A phenylalanine second from the end of the target chain was the most distinctive feature of this site: a large greasy ring beside a strand edge, with charged side chains close by. The target was adenylate kinase from a Pseudomonadota bacterium, an enzyme that shuttles phosphate between adenine nucleotides. The binder was a 67-residue, three-helix miniprotein. Every structure and every change in binding described here was computed by a model judging predicted interfaces; nothing was measured.

Target sequence: MNKNIHIILLGPPGCGKGTQAQKLIREFGFVQLSTGDMLRAAISKGTEIGMQAKSIIDKGELVSDEIVIGIVRDRIFSTECECGYMLDGFPRTLVQAEKLDQILSDRNQKIDVVLRLCFS
Starting binder: QLTEEEKKIKEYYRGRIGNAVKTALMIVEFFSKEKGITKKEMFELIKKENPGQFTEEQIKEIEDKIQ

A model of the two together, with the target as the first chain:
């Protein structure tokens, strides 16, 4: 079933959310999106924003919210995410949440639920 | 434990989420089968892990539908 469902996962690493996320991926075809994985993928693909991020990281600097949101935007509207996605580790701040909500609303989309899945 | 920023993000999305009832029902149905517990028991676990995430109206709608 293609639902195009948009989930934010909360909770610290090791709380069990990774296990529950994998079960949802297998059952519903959601894509799990972590900022680290998205960043590495953009760098590996050699995209413009990935190479900007690599340059900043190589200098020992923090990647700006603008670059992070750009990577997220490109990924969540890609064909890979047509069945829906679970964001893990993003947004990490209220500002990031507001920016994410803005880019989704431009496409008449919303986050469907924000969940902590820290159970066995 | 949620961080202070995670609490702010939760509060921000309270009331700004899309198909929360439908999504919650889907998750409850899947995980209740996975864990071998009732849908009611599964939704109680979700509520316990996610205090304040659903409005009273959303909770009522979910509970009516899971019987």
């Amino acid at each position: 079933m293609n639902k195009n469902i948009h989930i934010i996962l909360l909770g610290p690493p090791g709380c069990g959310k990774g296990t529950q996320a994998q079960k949802l991926i297998r059952e519903f075809g959601f894509v799990q999106l972590s900022t680290g994985d998205m960043l590495r993928a953009a760098i590996s693909k050699g995209t413009e924003i990935g190479m900007q991020a690599k340059s900043i990281i190589d200098k020992g600097e923090l990647v700006s919210d603008e670059i992070v949101i750009g990577i997220v935007r490109d990924r969540i509207f890609s064909t890979e995410c047509e069945c829906g996605y679970m964001l893990d580790g993003f947004p990490r701040t209220l500002v990031q949440a507001e920016k994410l909500d803005q880019i989704l609303s431009d496409r008449n989309q919303k986050i469907d639920v924000v969940l902590r899945l820290c159970f066995s | 434990q949620l961080t202070e920023e995670e609490k702010k993000i939760k509060e921000y999305y309270r009331g700004r989420i899309g198909n929360a009832v439908k999504t919650a029902l889907m998750i409850v149905e899947f995980f209740s089968k996975e864990k071998g517990i009732t849908k009611k028991e599964m939704f109680e676990l979700i509520k316990k892990e996610n205090p304040g995430q659903f409005t009273e109206e959303q909770i009522k709608e979910i509970e009516d539908k899971i019987q």

That ring was the target's Phe119. In the starting model the binder's second helix laid Phe31 against it, with Phe30 alongside on the target's Lys23, Leu24, Glu27 and Phe28. The binder's first helix set Ile9, Tyr12 and Tyr13 along the target helix around Ala97. Between the two, binder residues 17 to 23 ran past the target's strand residues Ile5, Ile111, Asp112 and Val113. The binder's Glu49 paired with the target's Arg116. The starting design served as the first lead.

The first candidate carried Lys22Glu, in helix 2. With this replacement, the overall complex was predicted to be just as tightly bound, and the lead stayed as it was. Lys22 had held no steady contact with the target; Glu22 formed a salt bridge with the target's Lys3. Opposite charges explain the new pair, but a single exposed pair may add little.

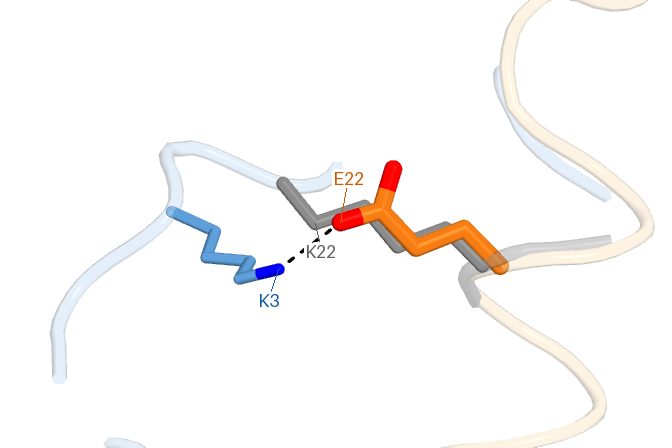
Close-up of Lys22Glu with the target's Lys3; the old side chain is gray, the new one orange and the target blue. Each close-up shows one of several predicted models, with close polar atoms joined by dashes; only those that persist from model to model count as bonds in the text.

Next came Glu6Asp/Ile9Tyr/Ala20Phe. This variant was predicted to bind the target less avidly than the current lead, and it was set aside. In helix 1, Glu6 had hydrogen-bonded to the backbone of the target's Gly11, and the shorter Asp6 lost that contact. Tyr9 gained a hydrogen bond to Pro91's backbone but left Thr93 and Ala97, which Ile9 had covered. Phe20, at the start of helix 2, reached Val113. Asp6 may simply have been too short, though the three replacements cannot be separated.

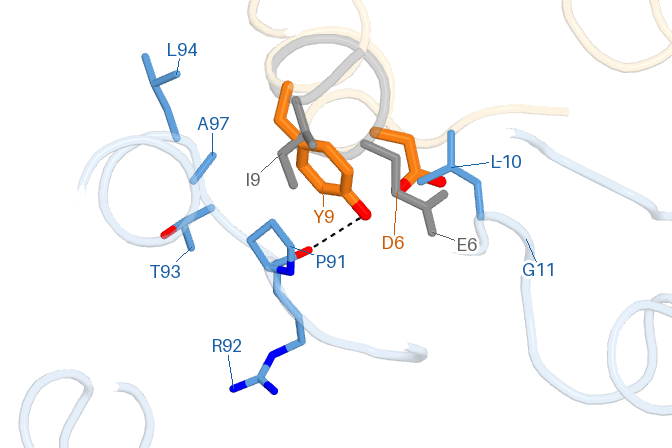
Close-up of Ile9Tyr and Glu6Asp with the target's Leu10, Gly11, Pro91, Arg92, Thr93, Leu94 and Ala97.

Ala20Pro/Thr23Val changed the start of helix 2. The pair was, relative to the current lead, likely beneficial for binding in the model, and it became the new lead. Ala20 had only grazed the target's Asp112, whereas Pro20 rested on Val113. Val23 kept Thr23's contacts with Ile5 and Val113 and added Ile7. More greasy surface against a greasy strand probably helped, although Phe54 lost its contacts with Val113 and Leu115, and the two replacements were never tested apart.

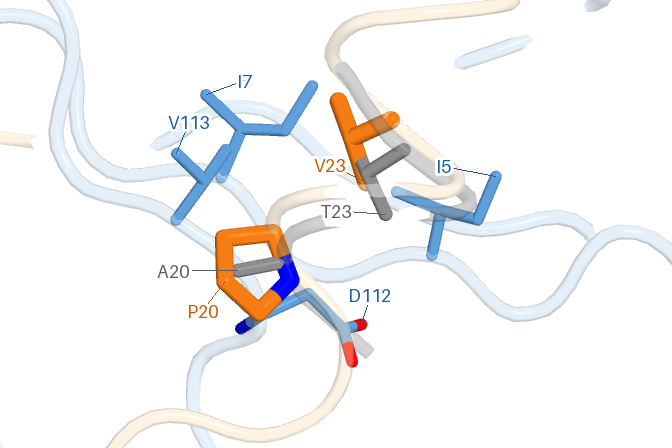
Close-up of Thr23Val and Ala20Pro with the target's Ile5, Ile7, Asp112 and Val113.

Tyr13Phe/Glu49Ala followed, one replacement in helix 1 and one in helix 3. Against the current lead, the candidate likely tied on binding, by the model's estimate, and was not carried forward. Phe13 kept the ring's place against the target's Ile8, Ala97, Asp101, Ile111 and Val114 but lost the hydrogen bond to Ala97's backbone. Ala49 gave up the salt bridge with Arg116, leaving a hydrogen bond from its own backbone to that arginine. The retained ring contacts may have cushioned the polar losses.

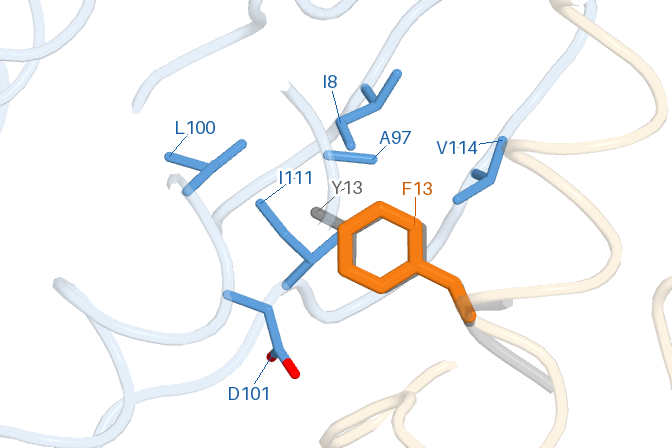
Close-up of Tyr13Phe with the target's Ile8, Ala97, Leu100, Asp101, Ile111 and Val114.

Pro20Leu/Phe30Tyr/Phe31Asp altered three helix 2 positions. Relative to the current lead, it was predicted to disfavor complex formation with the target, so the lead stood. Leu20 moved from Val113 to Leu115. Tyr30 kept Leu24 and Phe28 but dropped Lys23 and Glu27. Asp31 touched only Gln20, where Phe31 had also covered Lys23, Leu24 and Phe119. Backbone hydrogen bonds from the binder's Gly18 and Asn19 to the target disappeared too. A charged side chain is a poor stand-in for a ring beside Leu24 and Phe119, a likely part of the cost.

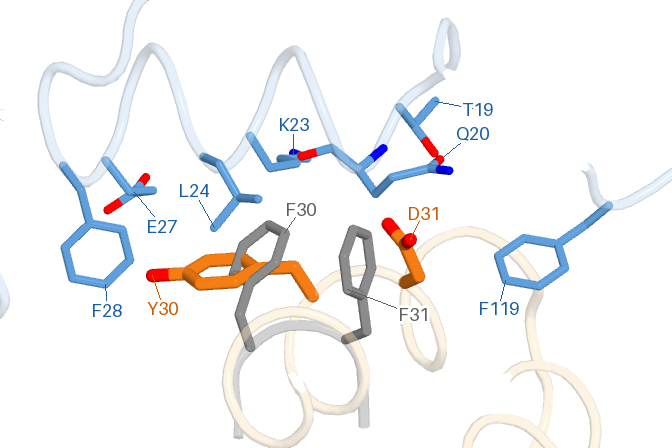
Close-up of Phe30Tyr and Phe31Asp with the target's Thr19, Gln20, Lys23, Leu24, Glu27, Phe28 and Phe119.

Glu5Ser/Tyr12Pro changed helix 1. With these replacements, the overall complex was predicted to be more loosely bound, and the lead was kept. Ser5 lost Glu5's contact with Thr93 and exchanged a hydrogen bond to Leu94's backbone for one to Arg92's. Pro12 still touched Leu94, Ala97, Glu98 and Asp101 but lost Tyr12's hydrogen bond to Asp101. Proline fits badly inside a helix, so strain in helix 1 may have mattered more than the contacts show.

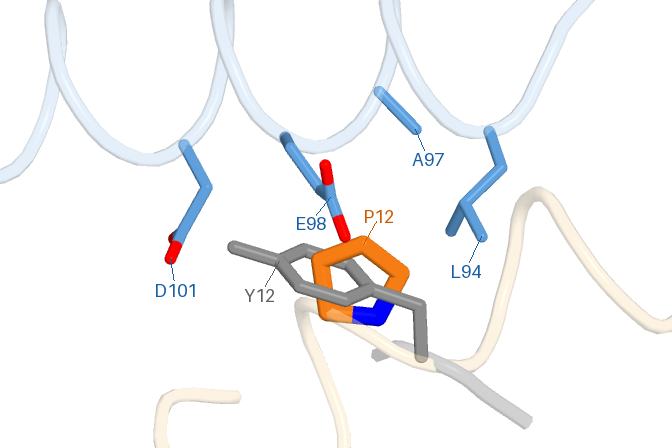
Close-up of Tyr12Pro with the target's Leu94, Ala97, Glu98 and Asp101.

Tyr12Phe/Lys35Arg/Glu49Met came next. This variant was predicted to bind the target about as well as the current lead, which did not change. Phe12 kept all of Tyr12's packing and lost only the hydrogen bond to Asp101. Arg35, late in helix 2, merely skimmed Phe119 and Ser120, where Lys35 had made firm contact. Met49 lost the salt bridge with Arg116 but spread over Arg116, Leu117, Cys118 and Phe119. That greasy contact may have offset the lost charge pair.

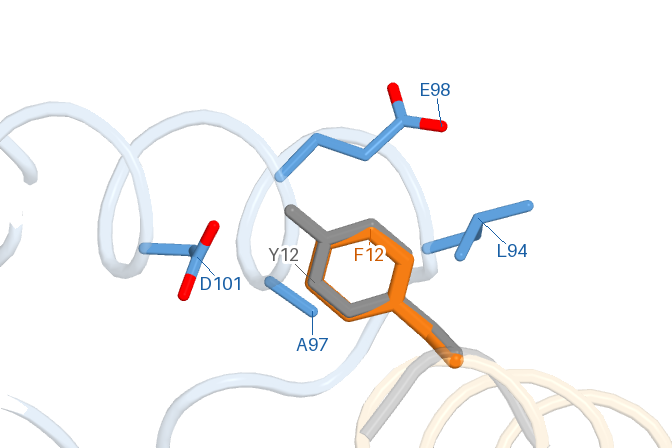
Close-up of Tyr12Phe with the target's Leu94, Ala97, Glu98 and Asp101.

Ile17Thr was a single replacement in the loop between helices 1 and 2. It was, relative to the current lead, likely beneficial for binding according to the model, and it was carried forward. Both side chains lay against the target's Asp112, so the listed contacts do not explain the gain. Threonine's greater polarity may suit a loop beside a charged aspartate better than isoleucine does.

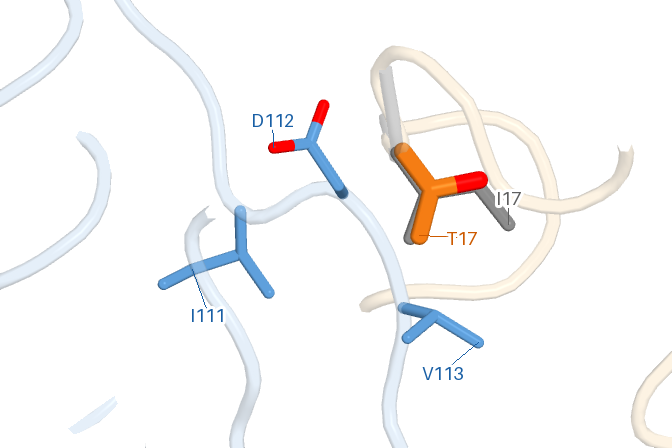
Close-up of Ile17Thr with the target's Ile111, Asp112 and Val113.

Leu45Met was tried alone in helix 3. Against the current lead, it likely tied on binding in the prediction, and the lead remained. Leu45 had made no steady contact; the longer, flexible Met45 reached Phe119. Meanwhile the binder's Lys35 came near the target's Lys23, and that like-charge approach may have cancelled a small benefit.

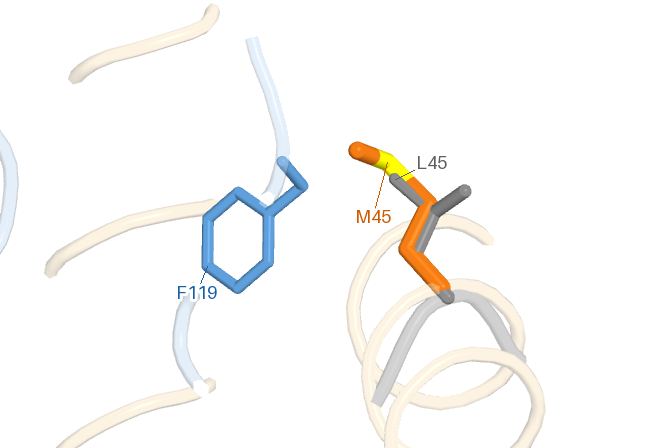
Close-up of Leu45Met with the target's Phe119.

Glu5Met/Glu6His/Phe54Tyr spanned helix 1 and the C-terminal loop. Relative to the current lead, it was predicted to leave complex formation with the target unaffected, and it was not adopted. Met5 gave up the hydrogen bond to Leu94's backbone and shifted from Thr93 to Arg92. His6 kept Leu10 and touched Gly11 without the former hydrogen bond. Tyr54 only skimmed Val113 and Leu115. Elsewhere Tyr13 exchanged its hydrogen bond to Ala97's backbone for one to Asp101, a swap that may have helped balance the account.

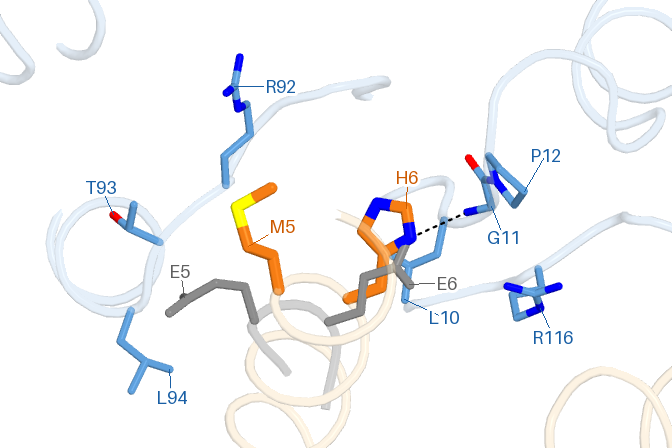
Close-up of Glu5Met and Glu6His with the target's Leu10, Gly11, Pro12, Arg92, Thr93, Leu94 and Arg116.

Gln53Asn shortened one side chain in the C-terminal loop. With it, the overall complex was predicted to be just as tightly bound, and the lead stayed put. Asn53 kept the hydrogen bond to Val114's backbone but lost the packing against that residue. The two side chains carry the same amide group, which probably explains the small effect.

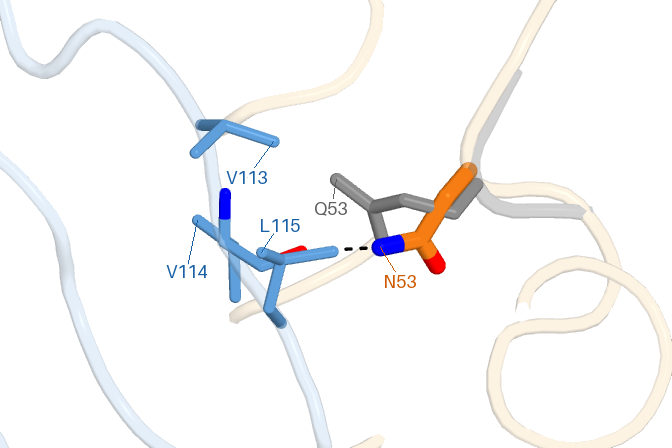
Close-up of Gln53Asn with the target's Val113, Val114 and Leu115.

Phe31Leu/Gln53Arg returned to two positions already visited. The variant was predicted to bind the target less avidly than the current lead and was dropped. Leu31 held Lys23 and Leu24 but lost Gln20 and Phe119. Arg53 kept both the hydrogen bond and the packing at Val114. The binder's Glu34 also lost its salt bridge with Lys23. Leucine has no ring to lay against Phe119, a possible cost, but Arg53's share is unknown.

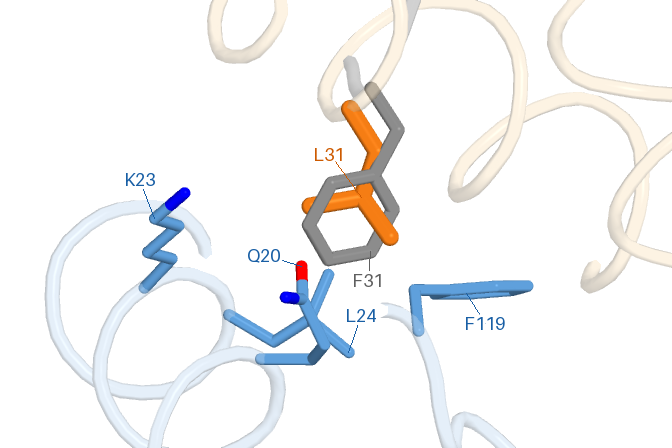
Close-up of Phe31Leu with the target's Gln20, Lys23, Leu24 and Phe119.

Glu6Asp/Val23Thr/Glu49Asp made two acids shorter and restored the original threonine. It was, relative to the current lead, likely neutral for binding in the model, so nothing was carried forward. Asp6 kept Leu10 but lost the hydrogen bond to Gly11's backbone. Thr23 held Val113 while losing Ile5 and Ile7. Asp49 kept the salt bridge with Arg116 and added hydrogen bonds at Arg116 and Cys118. Preserving the negative charge at position 49 may have offset losses elsewhere.

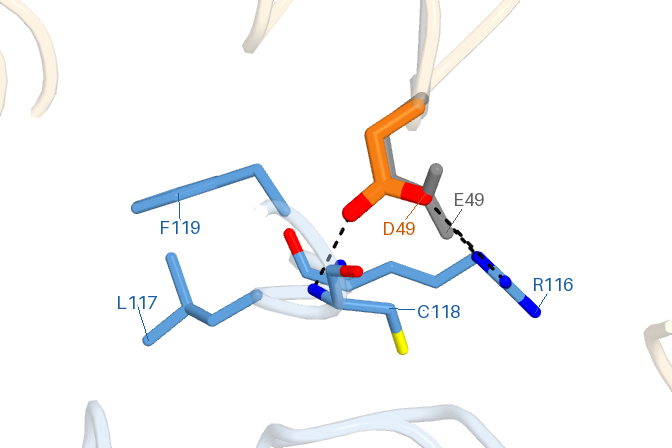
Close-up of Glu49Asp with the target's Arg116, Leu117, Cys118 and Phe119.

Phe54Leu tested the C-terminal loop's ring alone. Against the current lead, it likely tied on binding by the model's reckoning, and the lead was unchanged. Phe54 had covered Val113 and Leu115; the smaller Leu54 made no steady contact. The binder's Ile27 moved onto Leu115, which may have covered part of the gap.

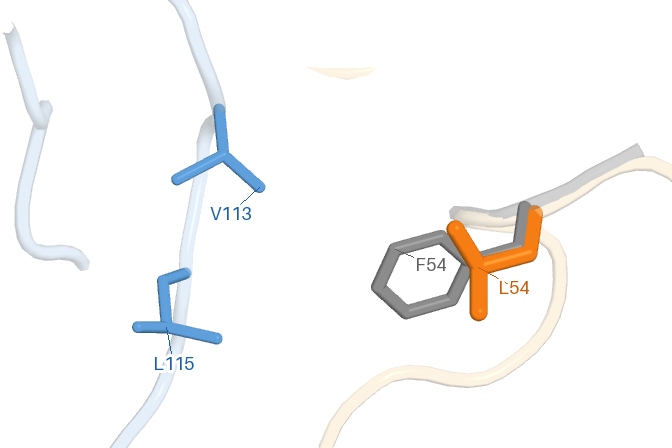
Close-up of Phe54Leu with the target's Val113 and Leu115.

Arg16Asn/Phe31Ser/Glu49Gln touched three separate regions. Relative to the current lead, it was predicted to disfavor complex formation with the target and was rejected. Asn16, in the loop after helix 1, gained a hydrogen bond to Asp101. Ser31 only brushed Gln20 and Leu24, losing Lys23 and Phe119. Gln49 lost the salt bridge with Arg116 but hydrogen-bonded to Cys118's backbone and touched Phe119. Serine is small and polar, so the emptied space at position 31 is a plausible cause, though not an isolated one.

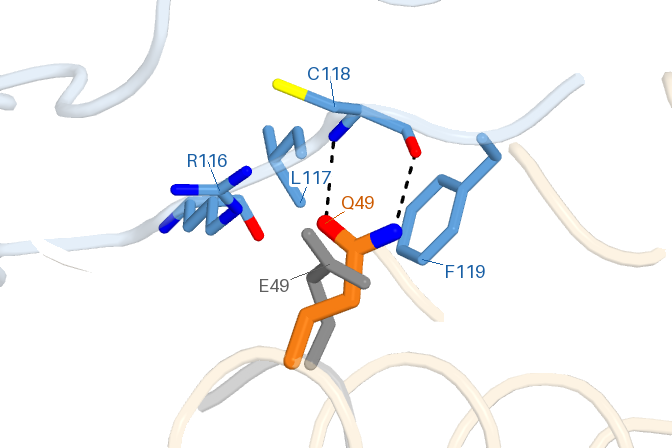
Close-up of Glu49Gln with the target's Arg116, Leu117, Cys118 and Phe119.

Tyr13Phe/Thr38Ser/Gln53Val combined a familiar helix 1 replacement with two in loops. With these, the overall complex was predicted to be more tightly bound, and all three entered the lead. Phe13 kept the ring contacts, added Asp101 and lost the hydrogen bond to Ala97's backbone. Position 38 had no steady contact before or after. Val53 lost Gln53's hydrogen bond and only grazed Val113 and Val114. The contacts do not account for the gain; greasy side chains do pay less to leave water, which may have contributed.

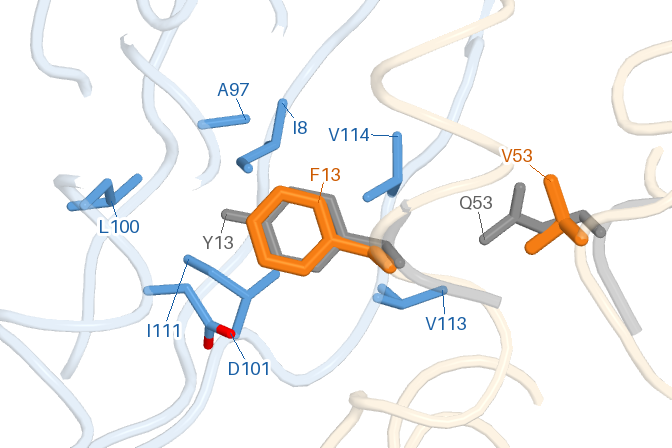
Close-up of Tyr13Phe and Gln53Val with the target's Ile8, Ala97, Leu100, Asp101, Ile111, Val113 and Val114.

Ile9Leu/Glu49Leu put leucine at two contact positions. The variant was predicted to bind the target less avidly than the current lead, which was retained. Leu9 kept Pro91, Arg92 and Thr93 but lost Ala97. Leu49 traded the salt bridge with Arg116 for packing across Arg116 to Phe119. Glu5 also lost its contacts with Thr93 and Leu94. Isoleucine's shape may suit the Ala97 side better, but the two replacements were not separated.

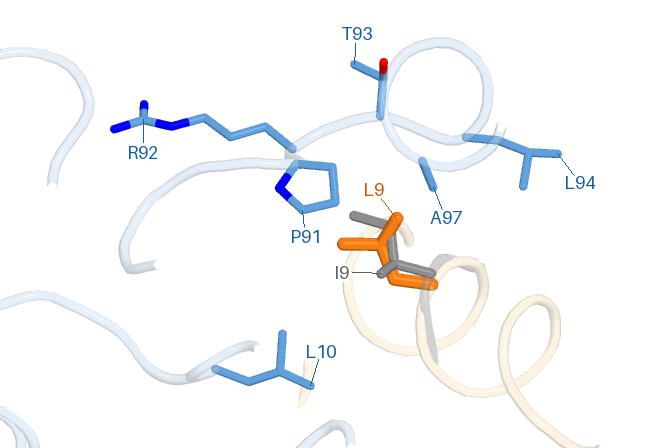
Close-up of Ile9Leu with the target's Leu10, Pro91, Arg92, Thr93, Leu94 and Ala97.

Gln1Ser/Phe31Leu paired the chain's first residue with helix 2's central ring. It was, relative to the current lead, likely neutral for binding in the prediction, and the lead held. Ser1 grazed Arg116 just as Gln1 had. Leu31 kept only Leu24, and Glu34 again lost Lys23. The binder's Ile46 moved onto Phe119, which may have made up for some of the missing ring.

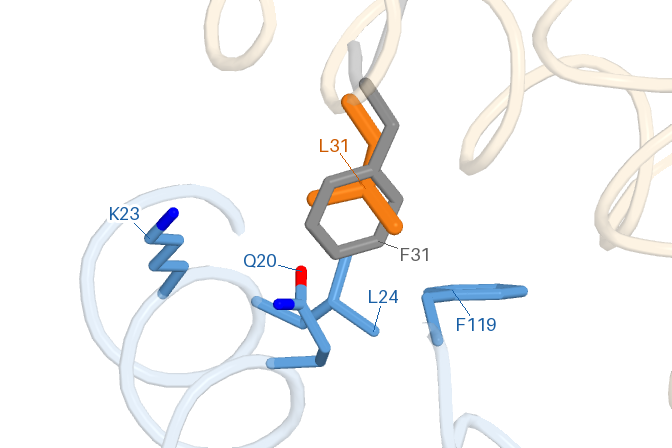
Close-up of Phe31Leu with the target's Gln20, Lys23, Leu24 and Phe119.

The lead after this candidate was the overall best. It carried Tyr13Phe, Ile17Thr, Ala20Pro, Thr23Val, Thr38Ser and Gln53Val, and was predicted to bind far more strongly than the starting design.

Final binder: QLTEEEKKIKEYFRGRTGNPVKVALMIVEFFSKEKGISKKEMFELIKKENPGVFTEEQIKEIEDKIQ

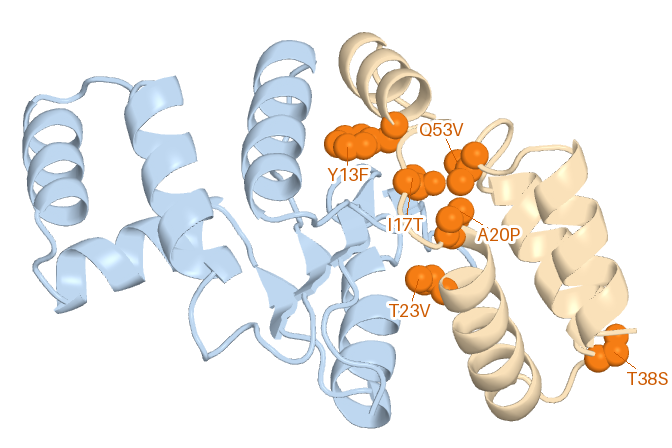
The whole final complex, with the target pale blue, the binder pale orange and the side chains that differ from the start shown as orange spheres.

Taken together, the predictions favored a binder that met this target with greasy side chains in the middle and well-placed charges around them. At position 31, phenylalanine covered Leu24 and Phe119; aspartate and serine appeared only in weaker candidates, while leucine appeared in one weaker and one equal. Position 13 wanted an aromatic ring, with or without its hydroxyl. Position 12 tolerated phenylalanine for tyrosine, but proline there, inside the helix, is best avoided. Isoleucine at position 9 was the safest choice, since tyrosine and leucine both came in weaker combinations.

At the start of helix 2, proline at 20 and valine at 23 suited the strand around Val113 as a pair, and threonine at 17 suited the loop beside Asp112. Glutamate at 49 paired with Arg116, yet several substitutes there came in candidates that tied, so that salt bridge looked useful rather than essential. Positions 53 and 54 were forgiving: asparagine at 53 and leucine at 54 each tied when tested alone. The clearest caution was against putting small or charged side chains where a ring faces Phe119, though even that rests on replacements made together.